User: My target is an Xcc1710-like domain-containing protein from Alphaproteobacteria, and the sequence I have may be only one domain of it. I'm starting from a 63-residue minibinder.
Target: MTQRRPRVWKSSRPRKRPDPLEFKEVTSQQETAISSYGDGGFRIGEQRSKGSILITPKGYYPWDAVEMASATLDNLKLIMDQSADIDILLVGTGDNMRPLNKPLRTSLEAAGIAVDIMATGAAARTYNILLAEGRKVAAALIAID
Starting binder: MRLRRKFTRKQERQFIKMIIRLAKKYDRSLPGKNKWDEDLKEFDAEFRKKFRREIRDFERAFR

Predicted starting complex, target first:
Amino acid sequence: MTQRRPRVWKSSRPRKRPDPLEFKEVTSQQETAISSYGDGGFRIGEQRSKGSILITPKGYYPWDAVEMASATLDNLKLIMDQSADIDILLVGTGDNMRPLNKPLRTSLEAAGIAVDIMATGAAARTYNILLAEGRKVAAALIAID
Amino acid sequence: MRLRRKFTRKQERQFIKMIIRLAKKYDRSLPGKNKWDEDLKEFDAEFRKKFRREIRDFERAFR
Repeated sequence: MTQRRPRVWKSSRPRKRPDPLEFKEVTSQQETAISSYGDGGFRIGEQRSKGSILITPKGYYPWDAVEMASATLDNLKLIMDQSADIDILLVGTGDNMRPLNKPLRTSLEAAGIAVDIMATGAAARTYNILLAEGRKVAAALIAID
Repeated sequence: MRLRRKFTRKQERQFIKMIIRLAKKYDRSLPGKNKWDEDLKEFDAEFRKKFRREIRDFERAFR
């Protein structure tokens, strides 16, 4: 039986550690091209990012969604916050096509962000094409093995 | 750098949709996903080579 975490429990906060998955700000969106995917992560340029990823014109960020059911407006807030700079969001749903819940899709579209959904590999390849065409594209990609 | 007419917002969406449809079509035509999983730069280059005409024809349709 797992013990409830007390509000004042002292030992749980890490002091400081480098986090290679912190927000990576870029000077140009072309720096966010995806070099590879698989093994539970992505390579952006020369950087390896473990886990699911959000990519916007300003950089890339860890995404705490491990599957499509975990996607929420809250964990896509960085996409919503940059909506003025995003014409299309590509959602990579993992190994197989999976739906995006309708209220979430509706919220994204109401912010002026077109949404397209595909398996993660196709999303990564399509993202790179739109990026190279100079389009205002973002990606939310569920990691795959 | 290419000079071309400014896309309206509707034309921008149509262009993006065309690119997505072509990318999905090309992706389905490739043998096994392992061929391109590690070399996304080659995928982009080959996509552009194969669909150069379709991209140009879209731009001409604005005339």
What does the site look like?

Advisor: It combines a target helix, roughly A122 to E133, with the strand S35 to Y37 and the neighbouring I88, L90 and D116. Greasy I88, I129 and L130 sit among charged D87, D116, R125, E133 and R135. The binder lays helix 1 and helix 2 across this, joined by a loop near the target's Y37. Structures and binding outcomes here are all computed, so treat them as plausible estimates, not measurements.

User: Take A23→L in helix 1 with D37→N and E38→K in the loop. Which binds more tightly, this design or the baseline?

Advisor: The baseline is predicted to. D37 hydrogen-bonds to the target's Y37 and pairs with R125, while N37 only grazes Y37. K38 stays a light contact, and L23 adds I129 to A23's packing on T126. Losing the negative charge beside R125 may hurt, though three mutations changed together. The baseline stays.

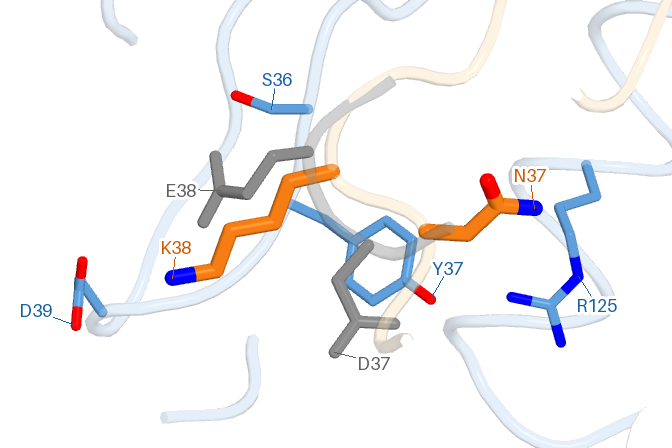
Mutations D37→N and E38→K near the target's S36, Y37, D39 and R125, with the old side chains in gray, the new ones in orange and the target in blue. Each close-up shows one of several predicted models, with close polar atoms joined by dashes; a bond that most other predictions lack is treated as absent in the text.

User: I need a design at least as good as the baseline. Does R13→K with A23→V, both in helix 1, and D44→T in helix 2 clear that bar?

Advisor: Yes, and it is predicted to surpass it. D44 lightly touches N128, I129 and A132, whereas T44 packs on I129. V23 brushes T126 and I129, and position 13 has no steady contact either way. An uncharged side chain probably suits greasy I129 better than an acid, but the gain belongs to the trio. This becomes the baseline.

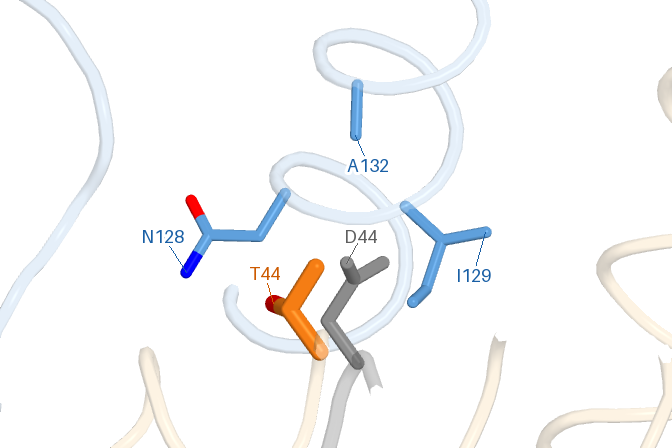
Mutation D44→T beside the target's N128, I129 and A132.

User: Would R9→L in helix 1, with T44→S and R48→V in helix 2, be preferred over that baseline?

Advisor: No, the baseline is expected to bind better. R48 packs on A132 and forms a salt bridge with E133; V48 only grazes E133. S44 still reaches I129, and L9 gains packing on A114. The binder also shifts on the target. Losing the charge pair with E133 is a likely cost, but the mutations aren't separated. The baseline stands.

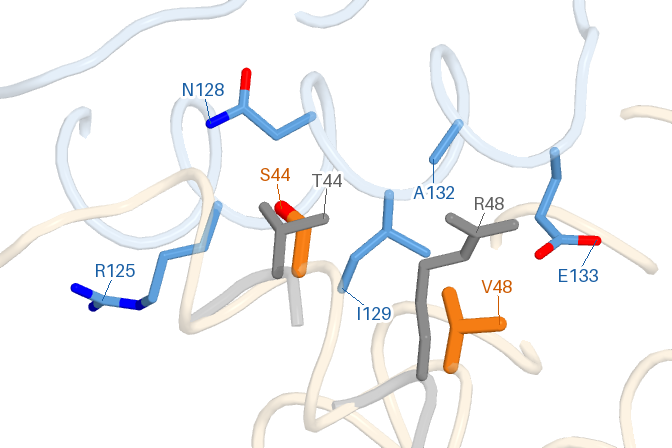
Mutations T44→S and R48→V near the target's R125, N128, I129, A132 and E133.

User: Compare F7→D, near the start of the chain, plus L40→T and I55→K in helix 2, with the baseline. Which binds more tightly?

Advisor: The baseline, by a large predicted margin. F7 packs on R135, and D7 has no steady contact. L40 packs across I34, S35, S36, Y37 and R125; T40 keeps packing only on Y37, with hydrogen bonds to N128 and the backbone of I34. K55 even gains a salt bridge with E133. The smaller, more polar T40 probably fills the site poorly, though the whole pose moves and the blame is shared. The baseline is kept.

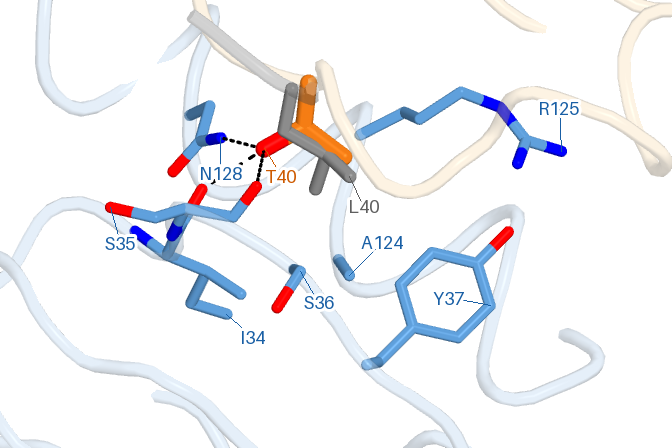
Mutation L40→T near the target's I34, S35, S36, Y37, A124, R125 and N128.

User: Does D37→S in the loop, together with F43→V in helix 2, at least match the baseline?

Advisor: No, it is predicted to fall short. S37 still packs on Y37, as D37 does. F43 packs on both R125 and I129, but V43 keeps only R125. The smaller side chain probably covers less of the target, although the pair was changed together. The baseline doesn't change.

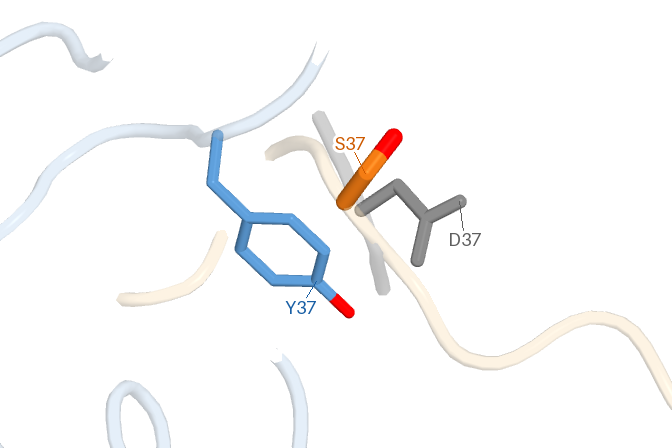
Mutation D37→S beside the target's Y37.

User: Would R5→N, in the loop before helix 1, be preferred over the baseline?

Advisor: No; neither is predicted to bind better. R5 and N5 both make only slight contact with R135, so there is little to lose here. The baseline carries on.

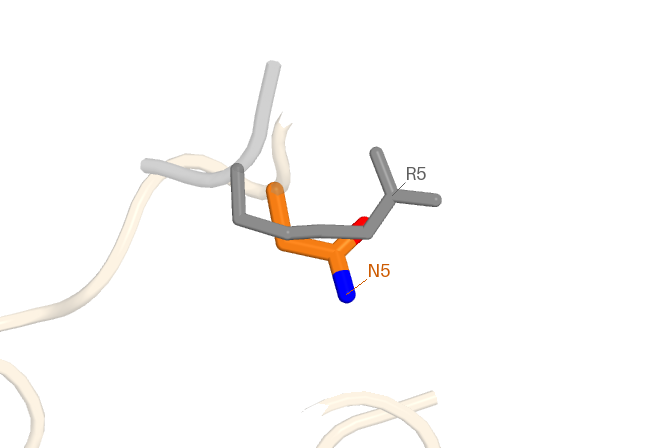
Mutation R5→N, with no target residue close enough to be drawn.

User: And R5→Q at the same position: which binds more tightly, that or the baseline?

Advisor: Neither; the prediction puts them level. Q5 hydrogen-bonds to R135 through its own backbone, so the contact doesn't depend directly on the new side chain. The baseline remains.

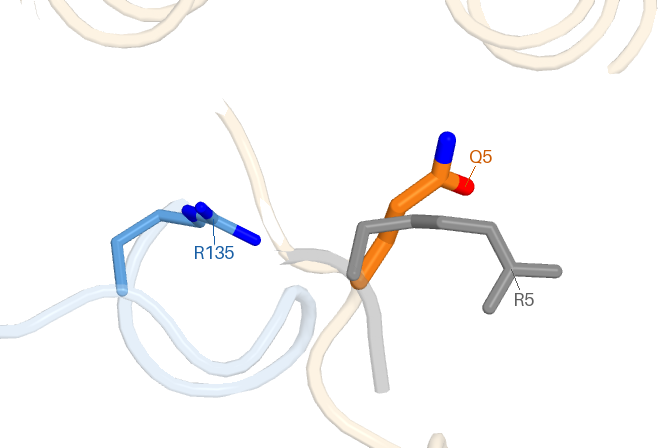
Mutation R5→Q beside the target's R135.

User: Does a design with R2→D near the start of the chain, and F43→N and R48→D in helix 2, clear the bar set by the baseline?

Advisor: No, it is expected to bind less well. R2 loses its packing on G134, and N43 has no steady contact where F43 covers R125 and I129. At 48, an arginine paired with E133 becomes an acid facing E133. Like charges repel, which probably contributes, but the share of each mutation is unknown. The baseline holds.

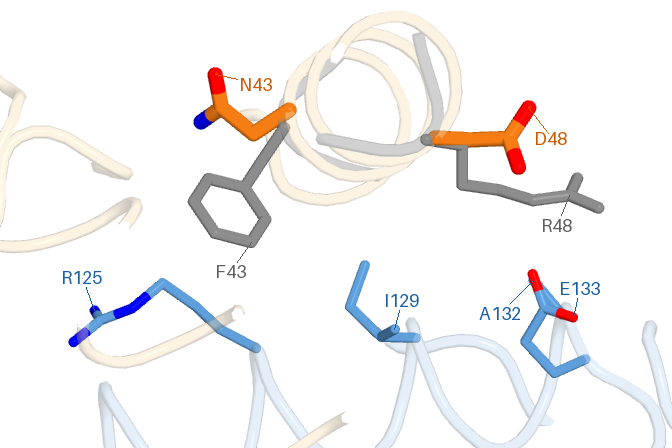
Mutations F43→N and R48→D near the target's R125, I129, A132 and E133.

User: Would F15→L in helix 1 with D37→P in the loop be preferred over the baseline?

Advisor: Yes, it is predicted to bind better. P37 still packs on Y37 and adds a backbone-to-backbone hydrogen bond with it. L15 keeps F15's packing on R135 but gives up E133. Proline's greasy ring may suit the aromatic Y37, though the two mutations can't be told apart. This design is the baseline from here.

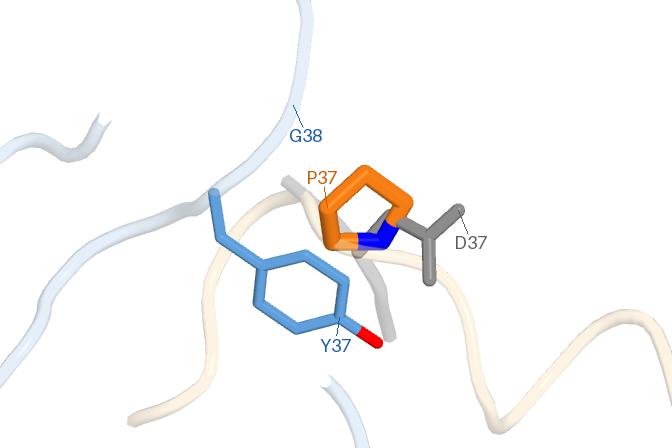
Mutation D37→P near the target's Y37 and G38.

User: Compare D39→L, at the end of the loop, with the baseline. Which binds the target more tightly?

Advisor: The D39→L design, according to the prediction. The mutation is alone, so the gain is its own, yet the contacts don't explain it: D39 only brushes S35, and L39 touches nothing steadily. Its neighbour L40 does pick up packing on A124. This becomes the baseline.

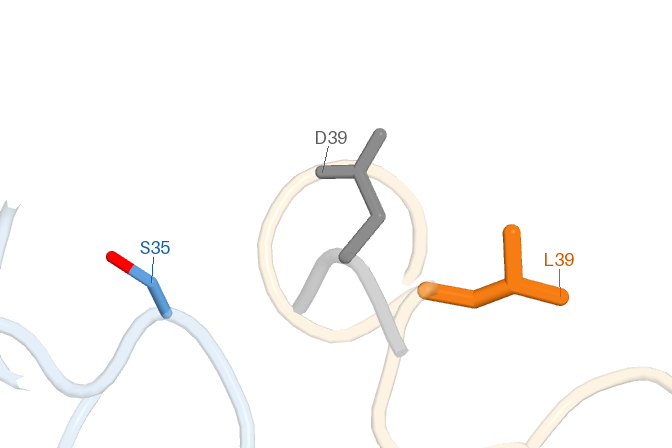
Mutation D39→L near the target's S35.

User: Does L30→N with N34→A, both in the loop, at least equal the baseline?

Advisor: No, it is predicted to fall far short. Neither L30 nor N34 has a steady target contact, and A34 only grazes Y37. The losses lie elsewhere, including R9's hydrogen bond to the backbone of S83 and K35's backbone hydrogen bond to R125. Greasy L30 may support the binder's own fold, but the contacts can't show that. The baseline stays put.

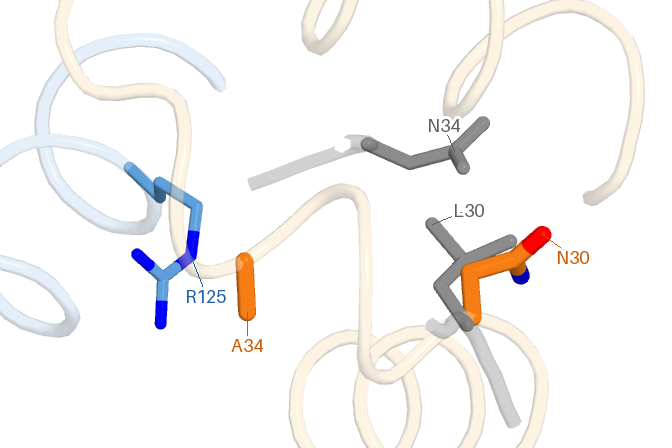
Mutations L30→N and N34→A near the target's R125, with the old binder laid onto the new pose.

User: Would I19→Y in helix 1, with E38→D in the loop and L40→F in helix 2, be preferred over the baseline?

Advisor: No, the baseline is predicted to bind far better. Y19 gains a hydrogen bond to E133 but loses R135, and D38 still only brushes S35. L40 packs on I34 to Y37, A124 and R125; F40 instead meets A33, N128, L131 and A132. The pose shifts and R9 loses its bonds to S83, I86 and D87. F40 may be too bulky for L40's place, but that isn't isolated. The baseline is unchanged.

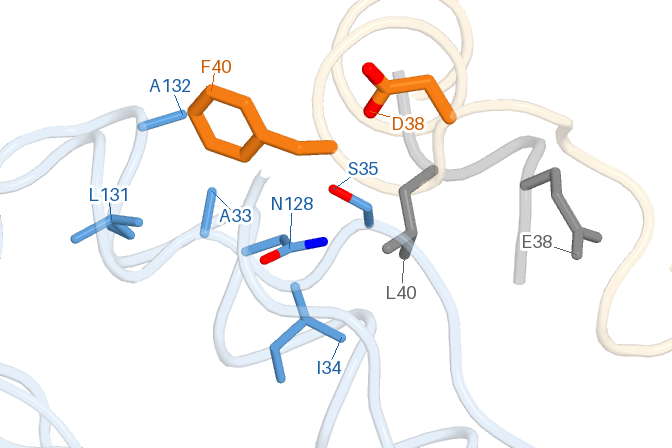
Mutations E38→D and L40→F near the target's A33, I34, S35, N128, L131 and A132, with the old binder laid onto the new pose.

User: Which binds more tightly, the baseline or a design with R9→N in helix 1 and K35→Q and E38→G in the loop?

Advisor: The baseline is expected to. R9 pairs with D87 and hydrogen-bonds to the backbones of S83, I86 and G112, while N9 has no steady contact. K35's packing and backbone hydrogen bond at R125 vanish in Q35, and G38 loses E38's slight touch on S35 and S36. Asparagine is shorter and uncharged, so it probably can't replace R9, though the mutations came together. The baseline is retained.

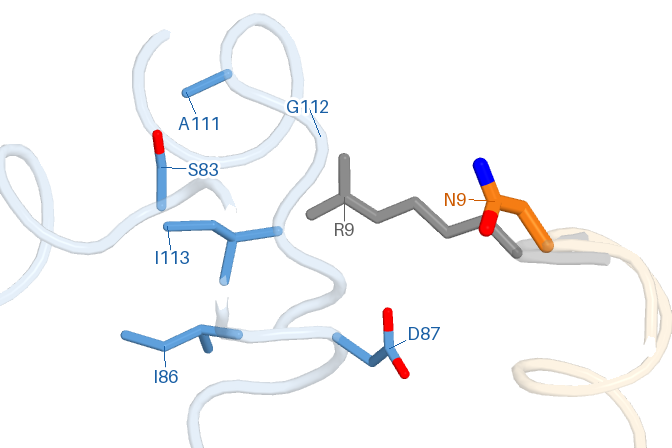
Mutation R9→N near the target's S83, I86, D87, A111, G112 and I113.

User: Does P37→Y in the loop, with L40→I and I55→T in helix 2, clear the bar?

Advisor: No, it is predicted to fall far below it. In the baseline P37 packs on Y37, L40 fills the patch from I34 to Y37 plus A124 and R125, and I55 only touches E133. The variant never settles into a trustworthy position, so its contacts can't be read and no single mutation can be blamed. The baseline survives.

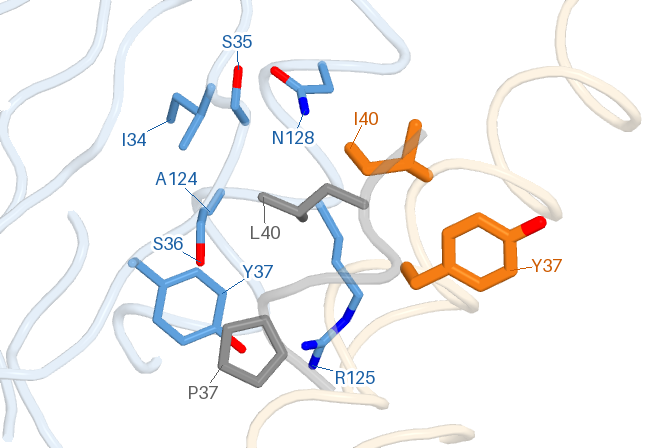
Mutations P37→Y and L40→I near the target's I34, S35, S36, Y37, A124, R125 and N128, with the variant laid onto the earlier design's pose.

User: Would N34→A by itself be preferred over the baseline?

Advisor: No; neither is predicted to bind better. Position 34 has no steady target contact before or after. Since N34→A alone is harmless here, the large drop when it joined L30→N probably depends on L30→N. The baseline keeps N34.

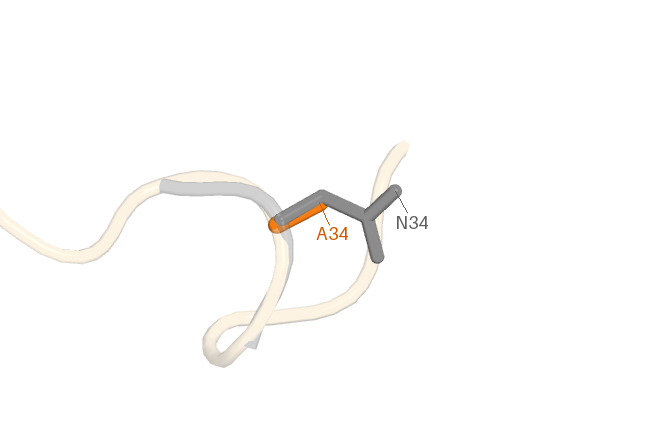
Mutation N34→A, with no target residue close enough to be drawn.

User: Compare N34→A plus R48→F in helix 2 with the baseline. Which binds more tightly?

Advisor: Neither; they are predicted to be equivalent. R48 forms a salt bridge with E133, hydrogen-bonds to the backbone of A132 and packs there. F48 gives up the polar bonds but packs on I129, A132 and E133, while R56 now pairs with E133. Greasy coverage may compensate for the lost charge. The baseline stays.

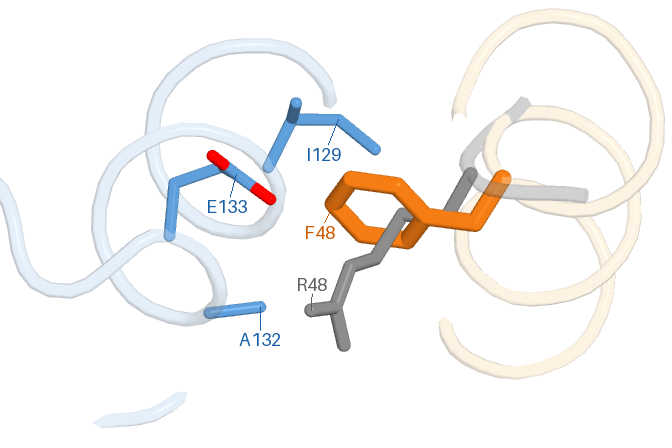
Mutation R48→F near the target's I129, A132 and E133.

User: So which design is best overall, and what does this target want from a binder?

Advisor: The best is the baseline set by D39→L, which also carries R13→K, F15→L, A23→V, D37→P and D44→T. It is predicted to bind far better than the start.
Final binder: MRLRRKFTRKQEKQLIKMIIRLVKKYDRSLPGKNKWPELLKEFTAEFRKKFRREIRDFERAFR

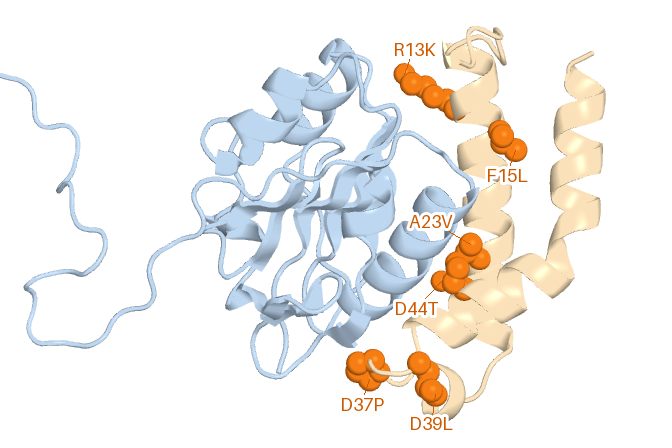
The whole final complex, with the target in pale blue, the binder in pale orange and the side chains that differ from the start as orange spheres.

User: And the general lessons?

Advisor: The predictions favor a greasy core edged with matched charges. In helix 1, I16, I19 and I20 cover the area around I88 and L130, and K24 and D27 pair with D116 and R125; of these only I19 was varied, within a losing trio. R9 looks worth keeping for D87 and the nearby backbones, since both replacements came in losing designs.

In helix 2, keep leucine at 40: threonine, phenylalanine and isoleucine all appeared in designs that fell far behind. Keep a large aromatic at 43, where valine and asparagine did poorly, and an uncharged residue such as threonine at 44, facing I129. At 48, arginine or phenylalanine serves, while valine or an acid near E133 is best avoided. All these readings come from combined mutations, so hold them loosely.

In the loop, proline at 37 looks best against Y37, again from a combination. Leucine at 39 is favored on its own evidence, though unexplained. Leave L30 alone even though it doesn't touch the target. Positions 5 and 34 tolerate the changes tried, so they offer freedom but little expected gain.